# Reshaping an antibody against the helices of a PhoU domain protein

The target, a PhoU domain-containing protein from a Nitrososphaeraceae archaeon: MSSTSDRESRLSGLSRKLGHELDEDFRRAGNRLRDILIRDFEREIALAEVFVDRNDLIEAAYHRTLAYAIHNTLRDLEMMIG

The starting antibody Fv: VH: QVQLQESGPGLVKPSETLSLTCTVSGGSLSSVDYYWGWIRQPPGKGLEWIGSIFLGTIKFYNPSLKSRVTISVDTSKNQFSLKMNSMTAADTAVYYCARQEFEFPENFPGHPHLSIDYWGQGTLVTVSS VL: QSALTQPPSVSGAPGQRVAISCTGSSANIGDGNGVHWYQQLPRTAPKLLIYGNNKRPSGVPDRFSGSQSGTSASLVITGLQPEDEADYFCQSYYGYRIAAVFGTGTKVTVL

Predicted structure:
Amino acid sequence: MSSTSDRESRLSGLSRKLGHELDEDFRRAGNRLRDILIRDFEREIALAEVFVDRNDLIEAAYHRTLAYAIHNTLRDLEMMIG
Amino acid sequence: QVQLQESGPGLVKPSETLSLTCTVSGGSLSSVDYYWGWIRQPPGKGLEWIGSIFLGTIKFYNPSLKSRVTISVDTSKNQFSLKMNSMTAADTAVYYCARQEFEFPENFPGHPHLSIDYWGQGTLVTVSS
Amino acid sequence: QSALTQPPSVSGAPGQRVAISCTGSSANIGDGNGVHWYQQLPRTAPKLLIYGNNKRPSGVPDRFSGSQSGTSASLVITGLQPEDEADYFCQSYYGYRIAAVFGTGTKVTVL
């Protein structure tokens, strides 16, 4: 019996388990942020449409720009948590 | 490669609701890079955008059709669907599902664009008594 | 929201150049929204031919080119081939909305 080999096997198993738990926490936090960004994107698009309807194209452009910045952030987040 | 397949009835009675489903293979309906849309084409006529869905939840509709259209997603089946109420003969058309690629232009502050890079084969829907 | 205006038809002999106009307004093409072009062969679904005014997807021959100026866009086919006989549609967006608007369509006939 090799007690050194047994300890190394148990440590490798624990290291893999901890790595998996950290990966899962990271994905959950990323998914929560994704949901917030999706809500914010939808709000900015809706505001841009309101200002288009009012023929206020400066305000519409502002909100459209914010929406597209959020869209780009969502793309970056998807690459991080993927 | 991505493939889009429409399914649903080819014949609908006046005043009834059209229900079509698009099955997507080779891609995710939840990708930030793509919008998923419905377009129709009356026989011998041009193309009309009906609506699109982004990230499974955010919906965009043609204002002229908005009151009678609903687009929904079933992520477990990788499908998105169209319902259109109160069908009339004027709604007879080939219906396409489509993938729209969202891309910022290289020359900011230009506008982002949604090109349709994949189309389904189309399904003819006839509205007849 | 009006469709973008295209000529109903254009024609040319094999090897010639044809151009298809797509006329919009300040609310769509003139607002800097990109113009896309689709080719629809008889009894088939459309396929993407040009995107972002002038970019060709992989597999599209370089005899197809696009441009945009002011409130209008143009698709040019040089070296016209019999297989180019199809309907062609332009597409843009209305204002700052993510709302597609298509052109009325142009039938290209190869003589």
């Amino acid at each position: 019996m090799s007690s050194t080999s047994d300890r190394e096997s148990r440590l490798s198993g624990l290291s893999r388990k901890l790595g998996h738990e950290l990966d899962e926490d990271f994905r959950r936090a990323g998914n929560r942020l994704r949901d917030i960004l999706i809500r914010d994107f939808e709000r900015e698009i809706a505001l841009a449409e309101v200002f288009v309807d009012r023929n206020d194209l400066i305000e519409a452009a502002y909100h459209r720009t914010l929406a597209y910045a959020i869209h780009n952030t969502l793309r970056d987040l998807e690459m991080m948590i993927g | 490669q991505v493939q889009l397949q429409e399914s649903g009835p080819g014949l609908v009675k006046p005043s009834e609701t059209l229900s079509l489903t698009c099955t997507v293979s080779g891609g995710s309906l939840s990708s930030v890079d793509y919008y998923w849309g419905w377009i129709r084409q009356p026989p011998g006529k041009g193309l009309e955008w009906i609506g699109s869905i982004f990230l499974g939840t955010i919906k965009f509709y043609n204002p002229s059709l908005k009151s009678r259209v609903t687009i929904s997603v079933d992520t477990s089946k990788n499908q998105f669907s169209l319902k259109m109420n109160s069908m009339t003969a004027a709604d007879t058309a080939v219906y396409y599902c489509a993938r729209q690629e969202f891309e910022f232009p290289e020359n900011f502050p230009g506008h982002p664009h949604l090109s349709i890079d994949y189309w389904g084969q189309g399904t003819l829907v006839t509205v007849s008594s | 929201q009006s469709a973008l205006t295209q000529p109903p038809s254009v024609s040319g002999a094999p090897g010639q150049r044809v151009a298809i106009s797509c006329t919009g307004s300040s609310a769509n093409i003139g607002d800097g929204n990109g113009v896309h072009w689709y080719q629809q062969l008889p009894r088939t679904a459309p396929k993407l031919l040009i995107y972002g005014n002038n970019k060709r997807p992989s597999g599209v021959p370089d005899r197809f080119s696009g441009s945009q100026s002011g409130t209008s866009a143009s698709l040019v086919i040089t070296g016209l081939q019999p297989e180019d006989e199809a309907d062609y549609f332009c597409q843009s967006y209305y204002g700052y909305r993510i709302a597609a608007v298509f052109g009325t369509g142009t039938k290209v006939t190869v003589l």

The site was a helical surface, with hydrophobic patches around Ile38, Phe41 and Ile45 and around Val52 and Leu57. Beside them ran Arg64, Tyr68, His71, Arg75 and Glu78. Target residues carry no prefix here, while H: and L: mark the antibody's heavy and light chains, each numbered sequentially.

All structures and outcomes were computed rather than measured, with a model's interface score standing in for binding. Each variant was built from, and compared with, the best design so far, called the working design.

## The aromatic center and its neighbors

The first variant combined H:Phe54Leu with H:Leu55Met and scored far below the starting design. H:Phe54 had rested against Phe41 and His71, and H:Leu55 against Ile38. The variant could not be placed reliably on the target, so its contacts are unknown, though losing a flat ring between two target rings may have mattered.

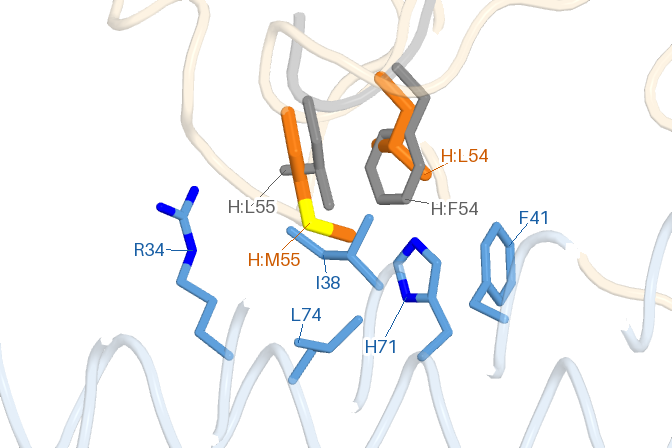
H:Phe54Leu and H:Leu55Met near Ile38, Phe41 and His71, with old side chains gray, new ones orange and target residues blue. Each close-up shows one of several predicted models, with close polar atoms joined by dashes; the text goes by what most predictions agree on, which may be fewer bonds.

H:Phe102Trp, H:Phe104Tyr and L:Asn33Phe together were superior by the score and became the working design. The tryptophan kept the packing against Tyr68 and His71, and traded a backbone hydrogen bond with Arg75 for a hydrogen bond to His71. H:Tyr104 still lay against Tyr68 and Asn72, while L:Phe33 gave up the asparagine's hydrogen bond to Arg64. Larger rings with polar groups plausibly suited this partly polar surface, but no single replacement can take the credit.

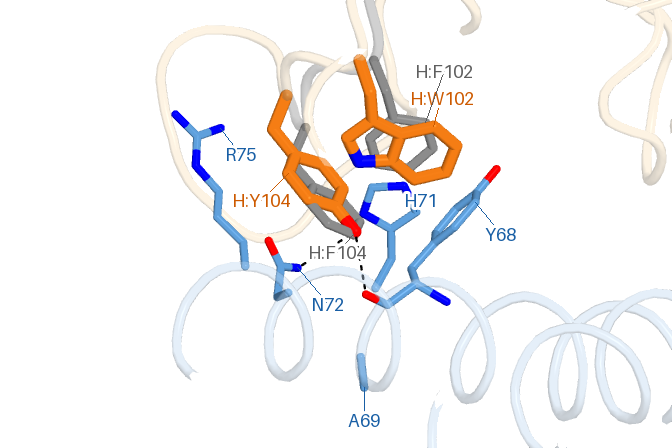
H:Phe102Trp and H:Phe104Tyr beside Tyr68, His71, Asn72 and Arg75.

Pairing the reversal H:Trp102Phe with L:Tyr96Phe gave an inferior score. H:Phe102 lay against His71 and Arg75, without the tryptophan's Tyr68 contact or hydrogen bond. L:Phe96 kept Leu57 but exchanged Val52 for Arg64. Each ring had lost a hydrogen-bond donor, and either change could have been responsible.

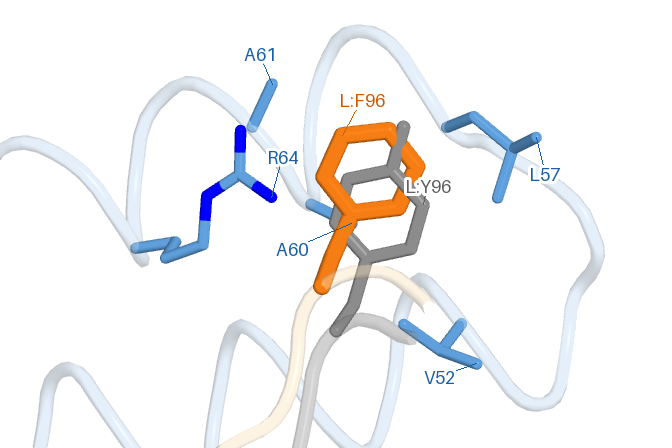
L:Tyr96Phe among Val52, Leu57 and Arg64.

With H:Tyr104Phe and H:Gly110Gln, the score was about level, and the working design stayed. The phenylalanine held Tyr68 but let go of Asn72, and the glutamine only grazed Tyr68, as the glycine had. The hydroxyl at H:104 therefore seemed to add little at this stage.

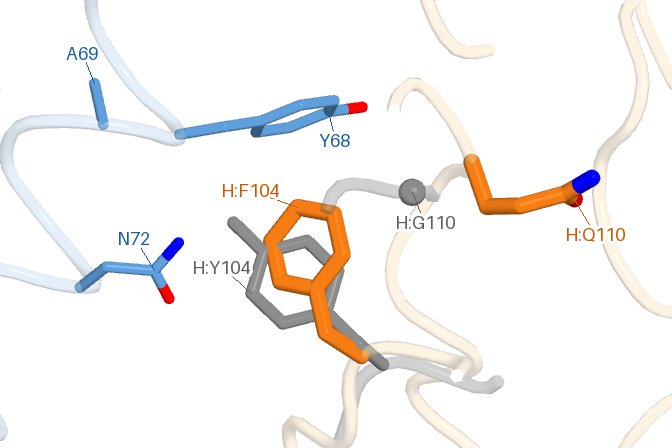
H:Tyr104Phe and H:Gly110Gln near Tyr68 and Asn72.

H:Tyr104Met with L:Tyr96Ile also left the score essentially unchanged and was not adopted. Methionine retained the Tyr68 contact. L:Ile96 kept Val52, left Leu57 and reached Ala48, Glu49 and Arg64. Both positions apparently tolerated a nonaromatic hydrophobic side chain, unless a gain at one masked a loss at the other.

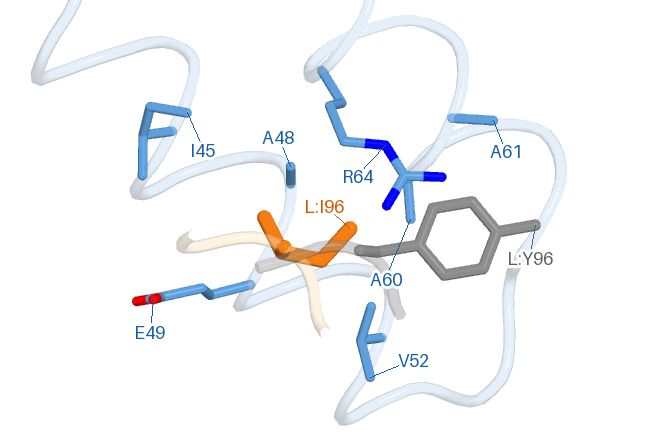
L:Tyr96Ile with Ala48, Glu49, Val52 and Arg64.

## The heavy chain around His71, Arg75 and Glu78

A variant carrying H:Val32Ile, H:Thr57Val and H:Gly110Ala scored below the working design. The isoleucine added His71 to the valine's contacts with Leu74, Arg75 and Glu78. H:57 remained at the fringe of Ile38 and Glu42, and H:Ala110 lost a faint touch on Tyr68. These small shifts do not explain the decline.

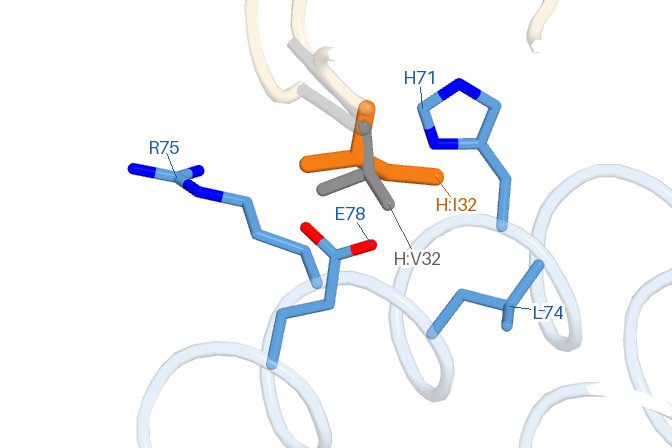
H:Val32Ile against His71, Leu74, Arg75 and Glu78.

H:Phe54Leu and H:Tyr104Lys were far inferior by the score. The leucine still reached Phe41 and His71, but the lysine kept only Asn72 and lost Tyr68, and H:Tyr35 no longer hydrogen-bonded to His71. Leucine cannot stack as a ring does, and a positive charge may be unwelcome near Arg75.

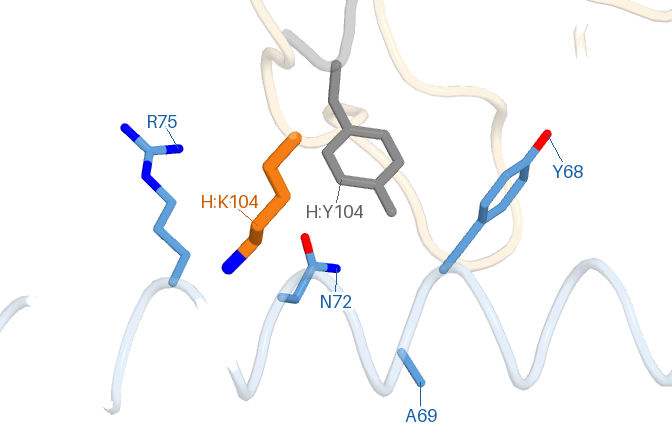
H:Tyr104Lys near Tyr68, Asn72 and Arg75.

Combining H:Val32Asn with H:Tyr35Phe sent the score far below that of the working design, and no dependable binding position emerged. The replacements put a polar amide where valine had met Leu74, and removed the hydroxyl through which H:Tyr35 could bond to His71. Either loss might have unsettled this end of the interface.

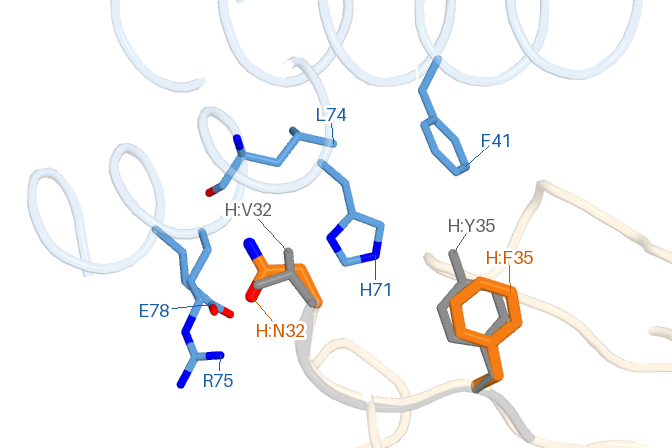
H:Val32Asn and H:Tyr35Phe, overlaid on the earlier design's pose, near His71, Leu74, Arg75 and Glu78.

H:Asp33Ser with H:Gln100Glu scored above the working design and took its place. The aspartate had formed a salt bridge with Arg75 but also sat close to the negative Glu78. Neither new residue made a stable target contact, although L:Phe33 now settled against Tyr68. Relief of repulsion may have outweighed the lost salt bridge, or the buried or nearby glutamate may have acted indirectly on the loops.

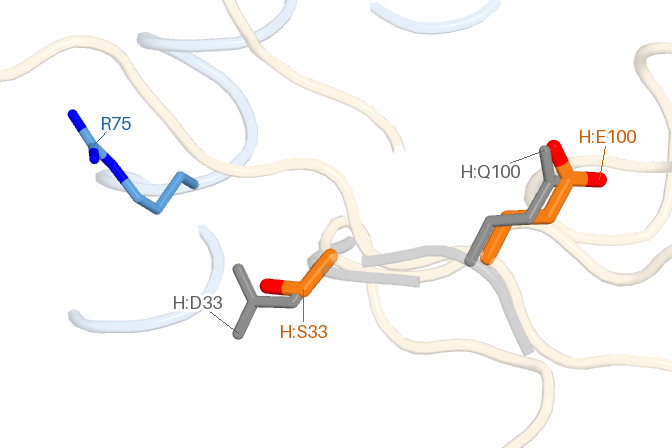
H:Asp33Ser and H:Gln100Glu, shown with Arg75.

## The hydrophobic patches and Arg64

The trio H:Ile58Pro, H:Phe108Gly and L:Tyr96Met proved far inferior by the score. Proline kept Glu42 but surrendered Ile38 and Phe41, and glycine lost the phenylalanine's contact with Ala69. Methionine stayed on Val52, Ala60 and Ala61 but lacked the tyrosine's packing and hydrogen bond with Arg64, which also lost a salt bridge to L:Asp31. Besides burying less surface, the proline and glycine could have altered their loops' shapes.

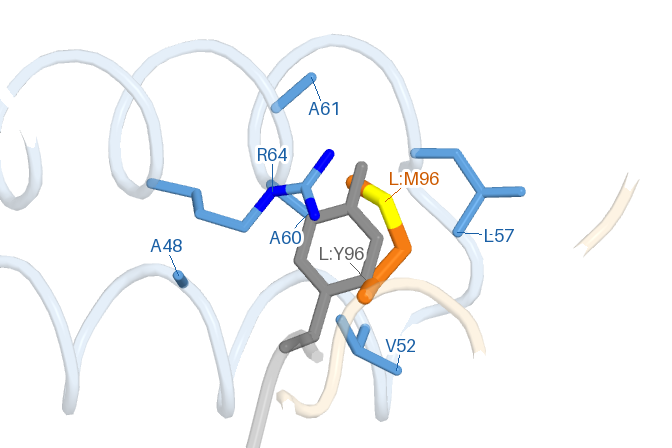
L:Tyr96Met among Val52, Ala60, Ala61 and Arg64.

H:Phe60Asp, L:Asp31Ser and L:Ile98Pro together scored far below the working design. The new aspartate replaced a light touch on Ile45 with a negative charge near Glu49. The serine gave up the salt bridge to Arg64, and the proline left Ile45. Poorer charge matching and an uncovered hydrophobic residue were both plausible costs.

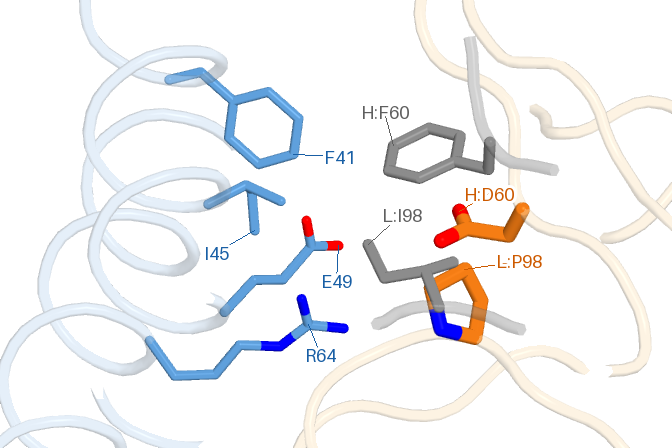
L:Ile98Pro and H:Phe60Asp near Ile45, Glu49 and Arg64.

For H:Phe60Gln with L:Gly95Arg, the score was again far inferior. Glutamine skimmed Ile45 much as phenylalanine had, while the arginine found no lasting partner where glycine had brushed Arg64 and Tyr68. Farther away, H:Tyr35 and H:Tyr104 both lost hydrogen bonds to His71. A long, positive side chain near Arg64 may have displaced the antibody.

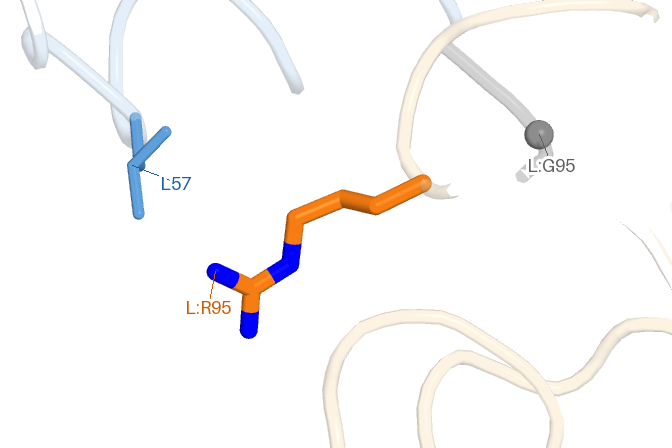
L:Gly95Arg near Leu57, with the old binder overlaid on the new pose.

## The loops around Tyr68

A variant with H:Val32Tyr, H:Tyr104Phe and H:Pro112His scored far below the working design. The tyrosine at H:32 reached Arg34 but lost the valine's backbone hydrogen bond to Glu78, and the histidine abandoned the proline's contact with Tyr68. H:Tyr104 had by now been hydrogen-bonding to His71 and lying against His71, Asn72 and Arg75, whereas phenylalanine kept only Asn72. That replacement had seemed harmless earlier, so either its setting had changed or the other two did the damage.

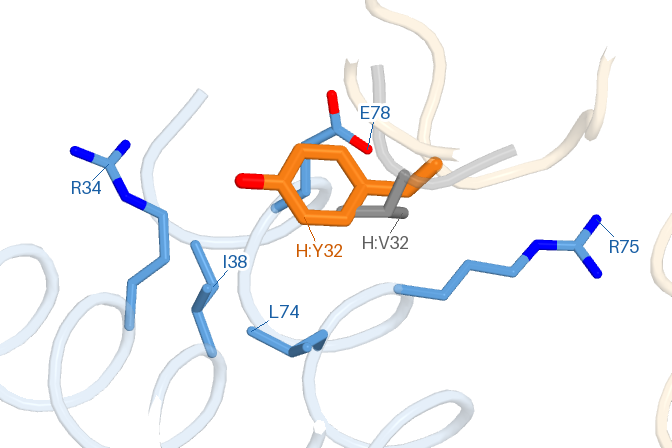
H:Val32Tyr beside Arg34, Leu74, Arg75 and Glu78.

L:Gly95Ser and L:Ile98Trp were superior by the score, and both entered the working design. Serine made a hydrogen bond to Arg64, which glycine had only skirted. Isoleucine had leaned on Ile45 alone, but tryptophan spanned Phe41, Ile45, Arg64 and Tyr68, and H:His111 gained a hydrogen bond to Tyr68. The broad ring probably helped by bridging the hydrophobic patch and the neighboring helix, though its share cannot be separated from the serine's.

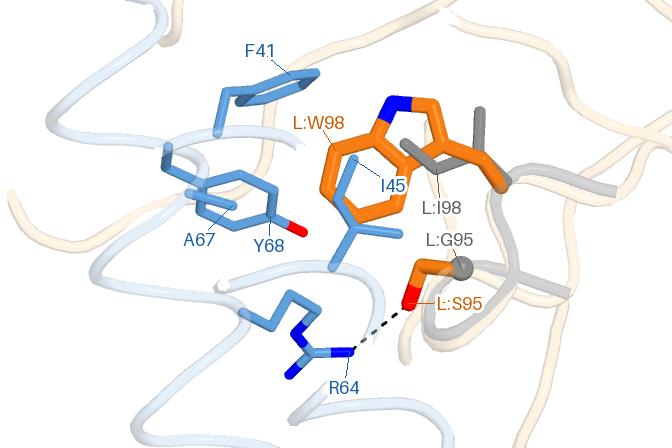
L:Ile98Trp and L:Gly95Ser with Phe41, Ile45, Arg64 and Tyr68.

L:Arg97His with L:Trp98Val came in far below this new working design on the score. The arginine had lain along Glu49 and formed a salt bridge with Asp53, whereas histidine met Tyr68 instead. Valine kept none of the tryptophan's contacts, and L:Ser95 lost its bond to Arg64. The loop seemed to have lost both its charge pairing and its hydrophobic anchor.

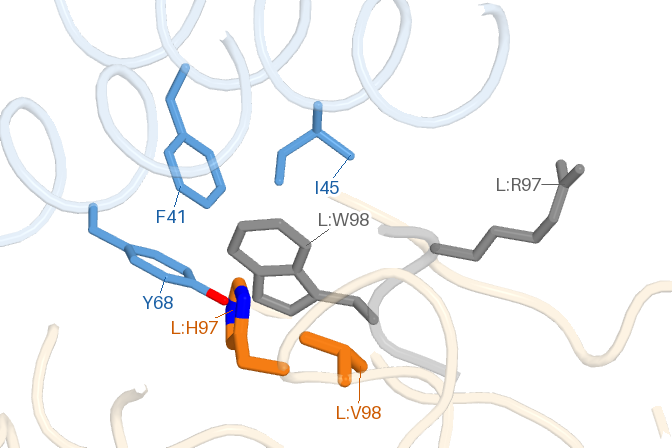
L:Arg97His and L:Trp98Val near Phe41, Ile45 and Tyr68, with the old binder overlaid on the new pose.

H:Phe60Arg and H:Tyr104Ser yielded a far inferior score. Arginine did not retain the phenylalanine's packing on Ile45. Serine hydrogen-bonded to Asn72 but lacked the tyrosine's contacts with His71 and Arg75, and the L:Asp31 salt bridge disappeared too. One small polar contact was apparently poor compensation for two rings.

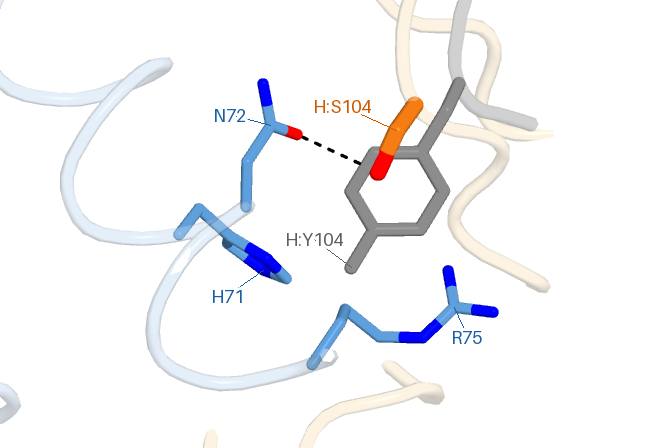
H:Tyr104Ser beside His71, Asn72 and Arg75.

H:Ser30Ala, H:Phe54Leu and H:Pro112Ala scored below the working design. H:Ala30 gained a backbone hydrogen bond to Arg34, but H:Leu54 held only Phe41, losing His71. H:Ala112 fell away from Tyr68, as did the hydrogen bond from H:His111. Thinner coverage of these two target rings was a likely cause.

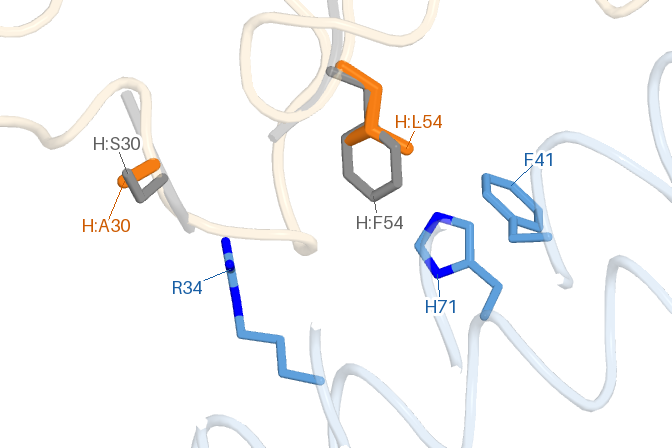
H:Phe54Leu and H:Ser30Ala near Arg34, Phe41 and His71.

## What this target wants from a binder

The best design overall carried H:Asp33Ser, H:Gln100Glu, H:Phe102Trp, H:Phe104Tyr, L:Asn33Phe, L:Gly95Ser and L:Ile98Trp. It scored far above the start, and its interface was predicted with confidence.

Its sequence: VH: QVQLQESGPGLVKPSETLSLTCTVSGGSLSSVSYYWGWIRQPPGKGLEWIGSIFLGTIKFYNPSLKSRVTISVDTSKNQFSLKMNSMTAADTAVYYCAREEWEYPENFPGHPHLSIDYWGQGTLVTVSS VL: QSALTQPPSVSGAPGQRVAISCTGSSANIGDGFGVHWYQQLPRTAPKLLIYGNNKRPSGVPDRFSGSQSGTSASLVITGLQPEDEADYFCQSYYSYRWAAVFGTGTKVTVL

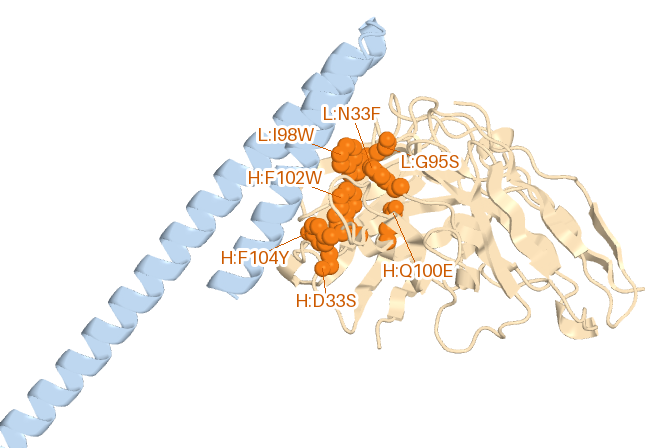
The final complex, with the target pale blue, the binder pale orange and side chains that differ from the start as orange spheres.

The predictions favored surrounding Tyr68 and His71 with rings: H:Phe54, H:Trp102, H:Pro112 and L:Phe33, with H:Tyr35 and H:Tyr104 hydrogen-bonding to His71. Ile38, Phe41 and Ile45 suited hydrophobic cover from H:Leu55, H:Ile58 and H:Phe60, with the broad L:Trp98 reaching across to Arg64 and Tyr68. L:Tyr96 covered Val52 and Leu57, though isoleucine there appeared tolerable, and the compact H:Val32 fitted against Leu74.

At the charged residues, the predictions favored L:Asp31 and the small, polar L:Ser95 facing Arg64, and L:Arg97 facing Asp53. A neutral H:33 was preferred near Arg75 and Glu78, at least alongside H:Glu100.

Because replacements always came in groups, the warnings are patterns rather than single-residue verdicts. Predicted binding fell in every variant that put leucine at H:54, a polar or charged residue at H:60, lysine or serine at H:104, or arginine at L:95. It also fell whenever H:Val32 or H:Pro112 was replaced, or L:98 shrank to proline or valine.